The target is the AbrB/MazE/SpoVT family DNA-binding domain-containing protein from Priestia.

Target sequence: MKSTGIECVIREGGRVVIPSKLRSILAIRNKDILEIKKEHETIFLTKHDFVSVSIQEGYWYNPVDSKGRIVIPEDIRIQLNINNRDVLLVYMEDEFLVLKKQVE

Starting antibody Fv, with heavy (HC) and light (LC) chains each numbered sequentially: VH: EVQLVQSGAEVKKPGESLKISCKGSGYTSHLYLVGWVRQMPGKGLEWMGIIFPETENKRYSPSFQGQVTISADKSITTAYLQWSSLKASDTAMYYCARIDVNPHRFLEYWGQGTLVTVSS VL: DIVMTQTPLSSPVTLGQPASISCRSSQSLLTKRNTNGLSWLQQRPGQPPRLLIYKASKRFSGVPDRFSGSGAGTDFTLKISRVEAEDVGVYYCMQEAYNPVTFGGGTKVEIK

A model of the two together, with the target as the first chain:
């Protein structure tokens, strides 16, 4: 897991802007579907391979919008106590974007 | 429970256009995928393509690329399969299949089928 | 495209006896999510297909436990422990691990 040195801020409705540099590296574009998983205190996001029609149990799926935003599912926000204006630390691992809530 | 209701059987002549529909009813997820499957008389199943109605992203099987148009109207939870010029070889049963996004269970539904007959 | 090969083409079975259907893929169906993207569908006479098994071995909701799936990689099996009259129909394997989705040729199960 590789630190990017980047932080993201949770906005109203659970929205997070994926920095354009990271979107370019991961080939994430407007209207792409991200597959979202929570493991312990960590959120994993990866581009859903639209070619595989399998939707998996234990995963959430949301589209990226025209401003590069993704909604972190409410279930995950509740489980991790993530609130508006909280900061998430951004890491990368292979094709995954990895988010961890910043501990105060 | 979700039901997928497809438009009725069609009898057409070569060269005519056609648009068939697949409408979801009952409680539905906000995010779902709809796929189209062809079954020629006495034959097996063939995957035609898939659409994500929320974003209108779609993908065709290579053998159907350029042969049909897949579309959707998310406001009425309906997906469409369309031909601009039918051929006799388009005679088949056409099914839609829907997969709803749900983190707790796998949800898959099939329409009843639309029989399309194309003959001169 | 991934070629899916089913055997047998026809499986006449005595009522109450087991049936076994094989499906082989031209490429491994193991995905990066460490799951096999293989499903089994049943099509009863005059009906649309319905899902029986997904991810090679997971039974779909409402499917009787006499249906089971096994296998990994390129070799998969659907078993019916005791065939009932309602099990007559054509069974298809379907790979959804890689685009485009492809089906096996089907196996007709019938009571002899």

Every structure and effect on binding here is computed, and none is measured.

Round 1. HC N57 hydrogen-bonds to the target's K31 backbone and touches F50, while HC P103 forms a backbone hydrogen bond with target G58 and rests on W60. What do HC N57→G and HC P103→G do?

Prediction: A large loss, with no reliable bound pose. Two glycines probably remove contact surface and loosen both loops. The starting design remains the running best.

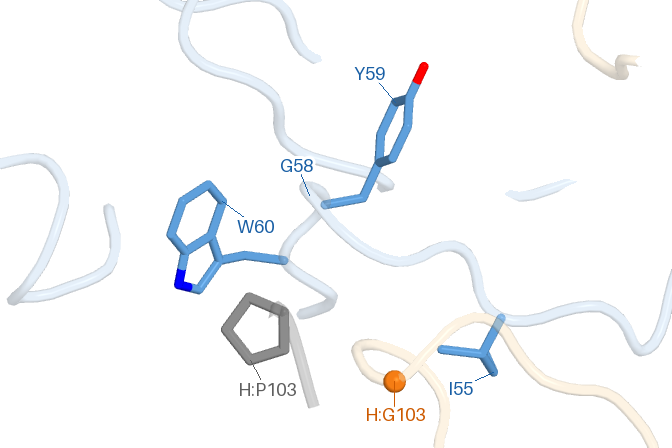
HC P103→G overlaid on the earlier pose near target G58 and W60, with the old side chain gray, the new residue orange and the target blue. The close-ups each come from a single predicted structure, whose polar contacts are dashed; only those that persist from model to model count as bonds in the text.

Round 2. HC K58 grazes target F50, and LC N99 grazes target V51. How do HC K58→S and LC N99→Y fare?

Prediction: The pair scores far below the running best and is dropped. The antibody cannot be placed with confidence, which such slight original contacts do not explain.

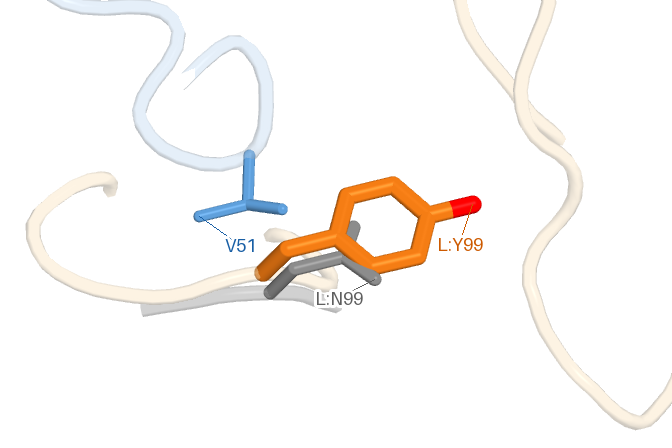
LC N99→Y overlaid on the earlier pose beside target V51.

Round 3. HC V101 lies against target I55 and Y61, while LC R33 forms a salt bridge with target E35 and touches Q56. What follows from HC V101→L and LC R33→Y?

Prediction: The effect is positive, and both substitutions enter the running best. HC L101 keeps the same partners. LC Y33 hydrogen-bonds to target E35 and contacts Q56 and Y59, and LC K55 gains a hydrogen bond to the target's I55 backbone. Leucine may fill its hydrophobic site better, while tyrosine combines a polar tip with a broad ring; either could account for the gain.

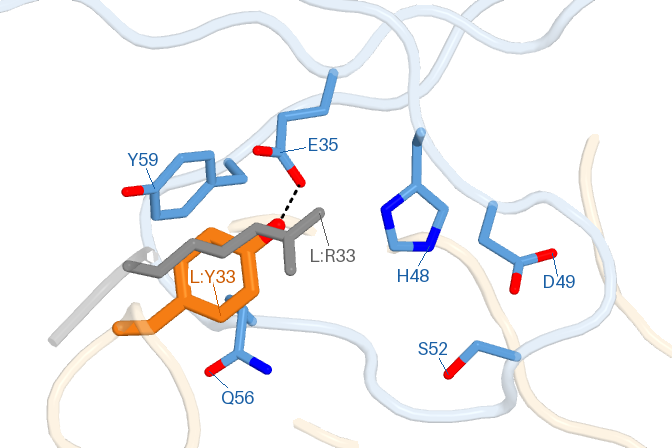
LC R33→Y with target E35, Q56 and Y59.

Round 4. HC I50 sits against target V51 and V53, and LC T31 only brushes target S54. What about HC I50→P with LC T31→N?

Prediction: This is expected to hurt badly and is not kept. LC N31 hydrogen-bonds to target S54, but HC P50 exchanges target V53 for F50, and HC P103 loses target G58 and W60. Proline may distort the strand supporting CDR-H2.

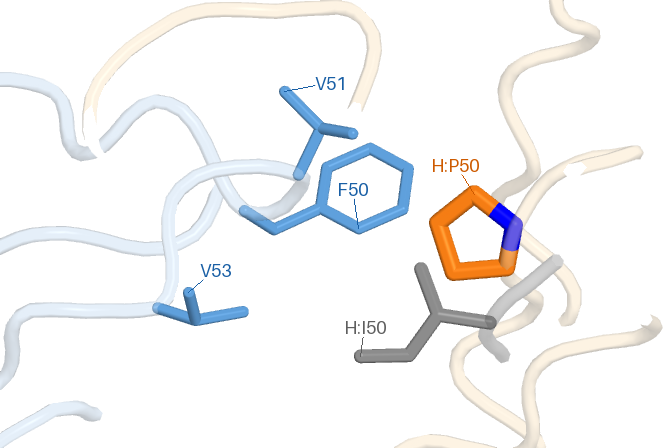
HC I50→P near target F50, V51 and V53.

Round 5. In CDR-L2, LC K55 bonds to the target's I55 backbone, and LC K58 forms a salt bridge with target E57. What is the effect of LC K55→R and LC K58→G?

Prediction: Strongly negative, so both lysines stay. LC R55 takes over the salt bridge, LC G58 makes no lasting contact, and HC N57, P103 and H104 lose hydrogen bonds. Relocating the charge pair may shift the whole interface.

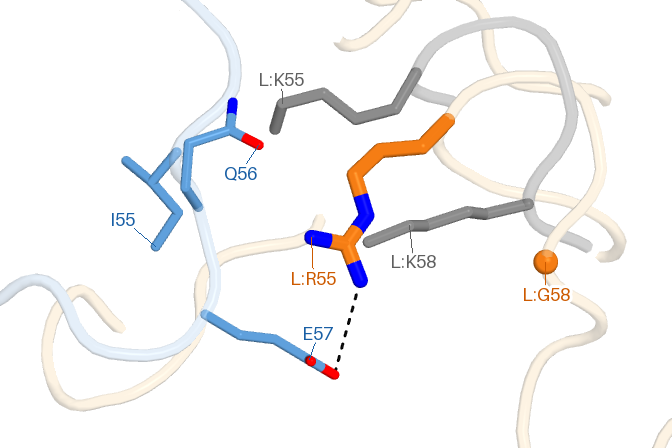
LC K55→R and LC K58→G beside target I55, Q56 and E57.

Round 6. HC R59 touches target V51, and LC V101 touches target V53. Where do HC R59→W and LC V101→M leave the design?

Prediction: It scores below the running best, which stands. The tryptophan meets target F50 and the methionine retains target V53. CDR-L3 gains contacts, but HC L33 loses target I55 and HC P103 its backbone bond, suggesting that the added bulk displaces the heavy chain.

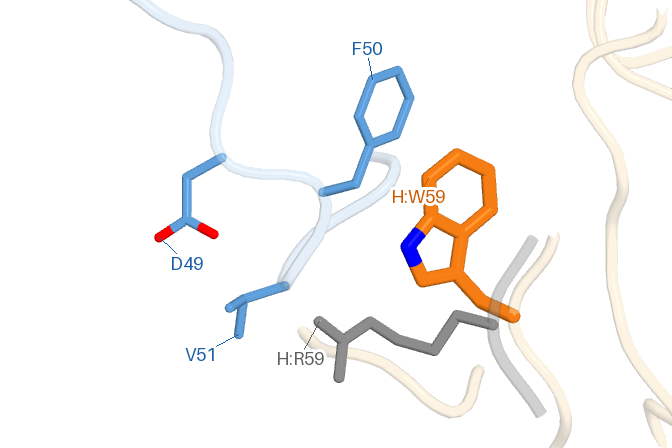
HC R59→W near target D49, F50 and V51.

Round 7. HC P103 engages target G58 and W60, while LC N99 now hydrogen-bonds to the target's V51 backbone. What happens with HC P103→T and LC N99→Y?

Prediction: A large loss, and neither is retained. LC Y99 contacts target V51 and V53, but HC T103 has no stable partner and HC H104 loses its bond to target D75. Proline's rigidity may be what holds CDR-H3 in place, although the tyrosine could share the blame.

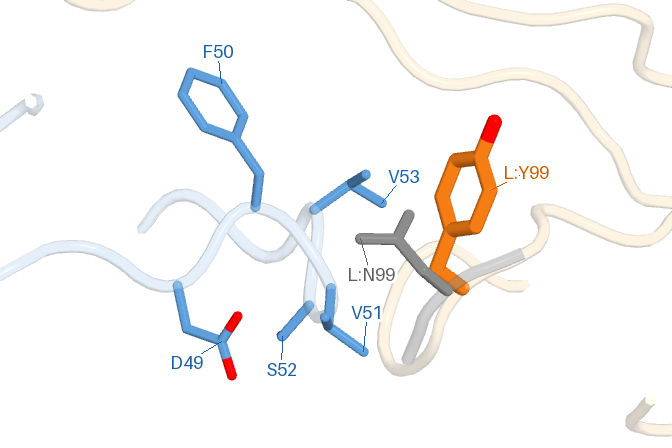
LC N99→Y alongside target V51, S52 and V53.

Round 8. HC R105 scarcely reaches target E57, and LC G37 has no consistent contact. What do HC R105→K and LC G37→D bring?

Prediction: The pair is expected to help and joins the running best. HC K105 remains peripheral, whereas LC D37 hydrogen-bonds to target S54 and Q56. A carboxylate suits these hydroxyl and amide donors, a plausible explanation, though it is not tested alone.

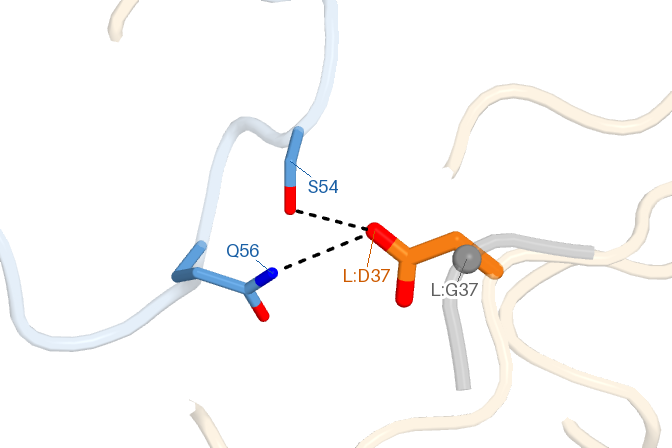
LC G37→D with target S54 and Q56.

Round 9. HC H104 hydrogen-bonds to target D75, and LC N99 rests on target V51. How do HC H104→Y and LC N99→L compare?

Prediction: Harmless, with about the same result, so the running best is unchanged. HC Y104 keeps the bond and adds packing against target D75, while LC L99 pairs backbone to backbone with target V51. The extra contacts bring no evident net benefit.

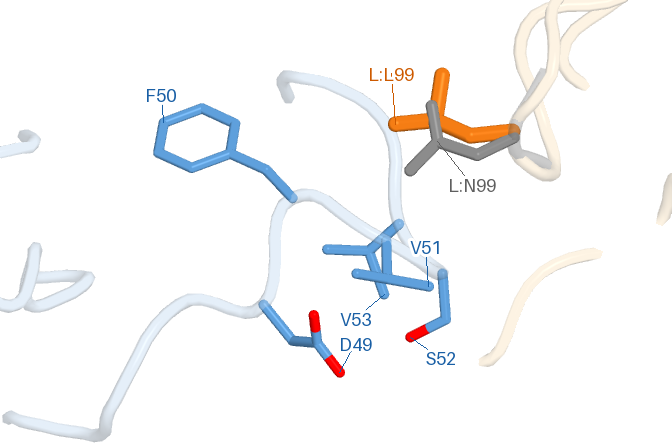
LC N99→L near target F50, V51 and V53.

Round 10. HC H104 still bonds to target D75, while HC E108 has no regular target partner. What if HC H104→Y comes with HC E108→Q?

Prediction: A gain, and both are carried forward. HC Y104 again bonds to and lies against target D75, and the LC A97 backbone gains a bond to target S52. HC Q108 still has no partner, but removing a negative charge may suit this acidic part of the target. Since round 9 was neutral, tyrosine alone cannot be credited.

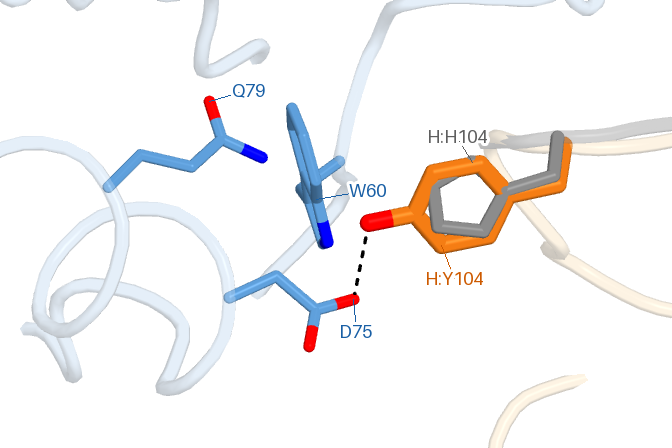
HC H104→Y with target W60, D75 and Q79.

Round 11. HC L33 contacts target F50 and I55, and LC N99 contacts target V51. What comes of HC L33→F and LC N99→L?

Prediction: The variant scores about level with the running best and is not adopted. HC F33 additionally reaches target I33, and LC L99 touches target V53 and forms a backbone bond with V51. However, HC F52 loses target F50 and HC F106 its bond to target E57, so the changes may cancel.

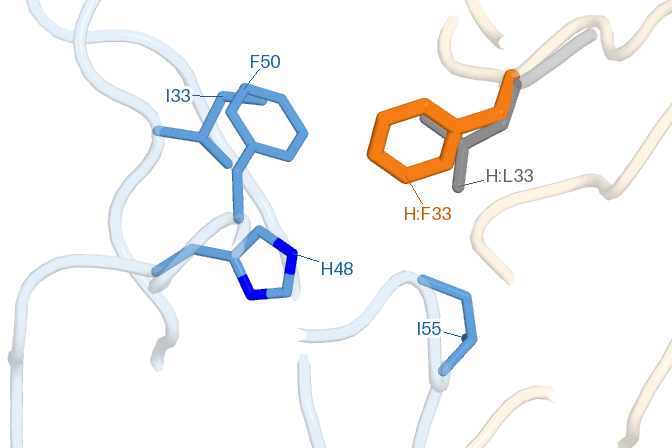
HC L33→F among target I33, F50 and I55.

Round 12. LC T31 skims target S54 and Q56, and LC N99 leans on target V51. What do LC T31→V and LC N99→Y do together?

Prediction: They are expected to be harmful and are discarded. LC V31 stays marginal and LC Y99 keeps target V51, but hydrogen bonds from LC D37 to target Q56 and LC A97 to target S52 disappear. The substitutions may disturb their neighbours in these loops.

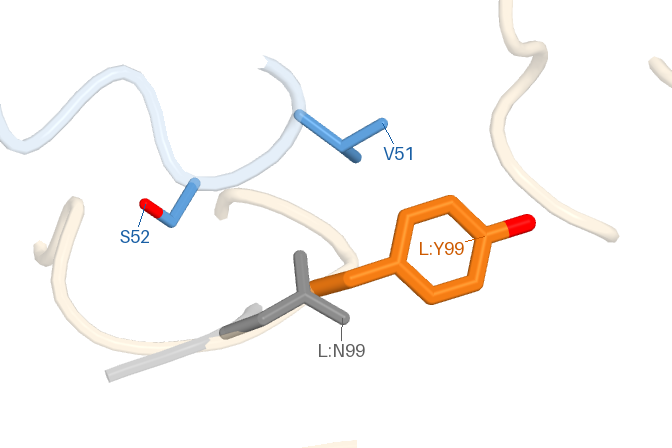
LC N99→Y beside target V51 and S52.

Round 13. HC F52 nestles against target I33 and F50, and LC T35 hydrogen-bonds to target Q56. How do HC F52→N and LC T35→K fare?

Prediction: The design scores far below the running best and is set aside. HC N52 retains only target F50, LC K35 has no steady partner, and LC Y33 loses its bond to target E35. A small amide probably covers the hydrophobic patch poorly, and lysine may be too long to replace threonine.

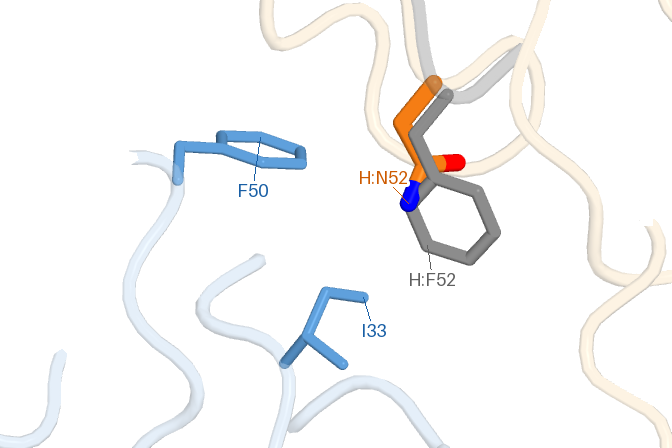
HC F52→N with target I33 and F50.

Round 14. HC L101 meets target I55 and Y61, and HC Y104 meets target D75. What results from HC L101→W and HC Y104→H?

Prediction: A loss, leaving the running best in place. HC W101 also reaches target I33 and H48, but HC L33 loses target F50 and I55, perhaps through crowding. HC H104 bonds to target D75 without tyrosine's packing, which may contribute too.

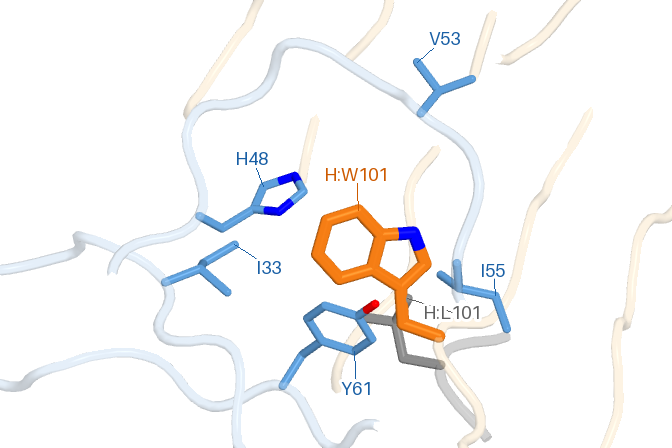
HC L101→W among target I33, H48, I55 and Y61.

Round 15. LC Y33 bonds to target E35 and touches Q56 and Y59, while LC D37 bonds to target S54 and Q56. What does restoring the starting residues, LC Y33→R and LC D37→G, do?

Prediction: The effect is negative, so neither reversion is kept. LC R33 forms a salt bridge with target E35 and touches Y59, but LC G37 loses both hydrogen bonds. The charge pair apparently cannot make up for the contacts lost around target Q56.

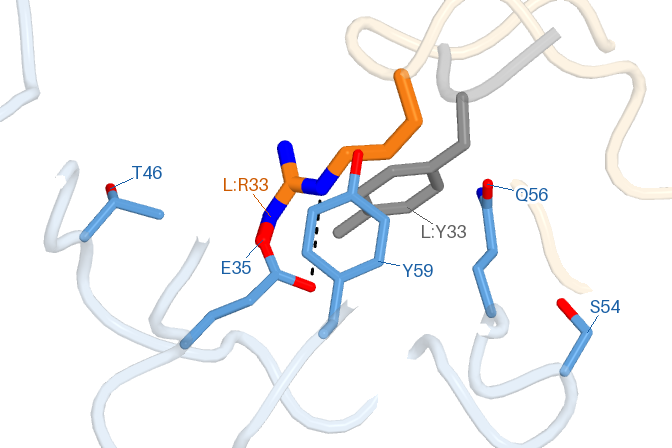
LC Y33→R near target E35, Q56 and Y59.

Round 16. With LC Y33 still against target E35, Q56 and Y59, and LC D37 bonded to target S54 and Q56, what about LC Y33→N with LC D37→G?

Prediction: This is also expected to hurt and is dropped. LC N33 keeps the target E35 bond and Y59 contact, but neither new residue holds target Q56. Rounds 15 and 16 both remove the ring and the carboxylate, so their contributions remain unseparated.

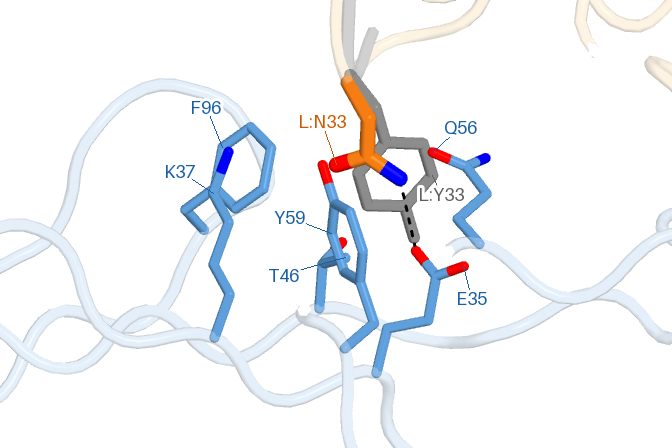
LC Y33→N near target E35, Q56 and Y59, with the earlier binder overlaid on the new pose.

The overall best is the round 10 design, carrying HC V101→L, H104→Y, R105→K and E108→Q, plus LC R33→Y and G37→D. It scores far above the start in predicted binding, with a confidently modelled interface.

Final sequence: VH: EVQLVQSGAEVKKPGESLKISCKGSGYTSHLYLVGWVRQMPGKGLEWMGIIFPETENKRYSPSFQGQVTISADKSITTAYLQWSSLKASDTAMYYCARIDLNPYKFLQYWGQGTLVTVSS VL: DIVMTQTPLSSPVTLGQPASISCRSSQSLLTKYNTNDLSWLQQRPGQPPRLLIYKASKRFSGVPDRFSGSGAGTDFTLKISRVEAEDVGVYYCMQEAYNPVTFGGGTKVEIK

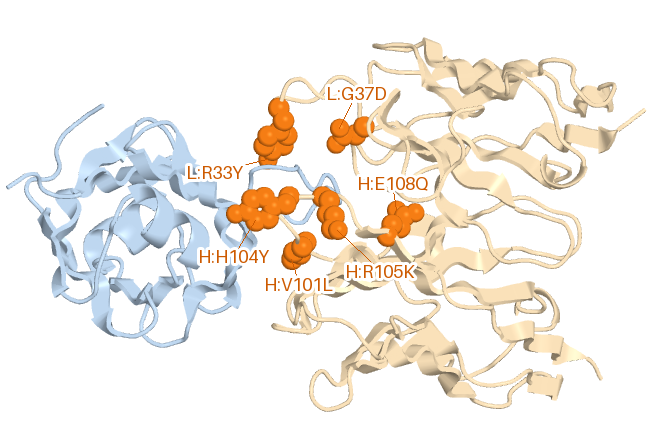
The final complex, with the target pale blue, the binder pale orange and the substituted side chains as orange spheres.

The predictions favor hydrophobic coverage without excess bulk: HC L33, I50 and F52 around target F50, HC L101 against target I55 and Y61, and LC V101 on target V53. In CDR-H3 they favor proline at HC 103 beside target G58 and W60, and tyrosine at HC 104 facing target D75, together with an uncharged HC 108.

Polar target groups are best met by matching partners: HC N57 for the target's K31 backbone, LC Y33 for target E35, LC D37 for target S54 and Q56, LC T35 for target Q56, LC K55 for the target's I55 backbone, and LC Y54 and K58 for target E57.

The predictions argue against replacing HC P103 or F52, glycine at HC 57 or LC 37 or 58, proline at HC 50, tryptophan at HC 59 or 101, and tyrosine at LC 99. Each warning rests on paired substitutions. Judge a new contact by what it displaces, since several variants gain contacts locally and still show a predicted loss.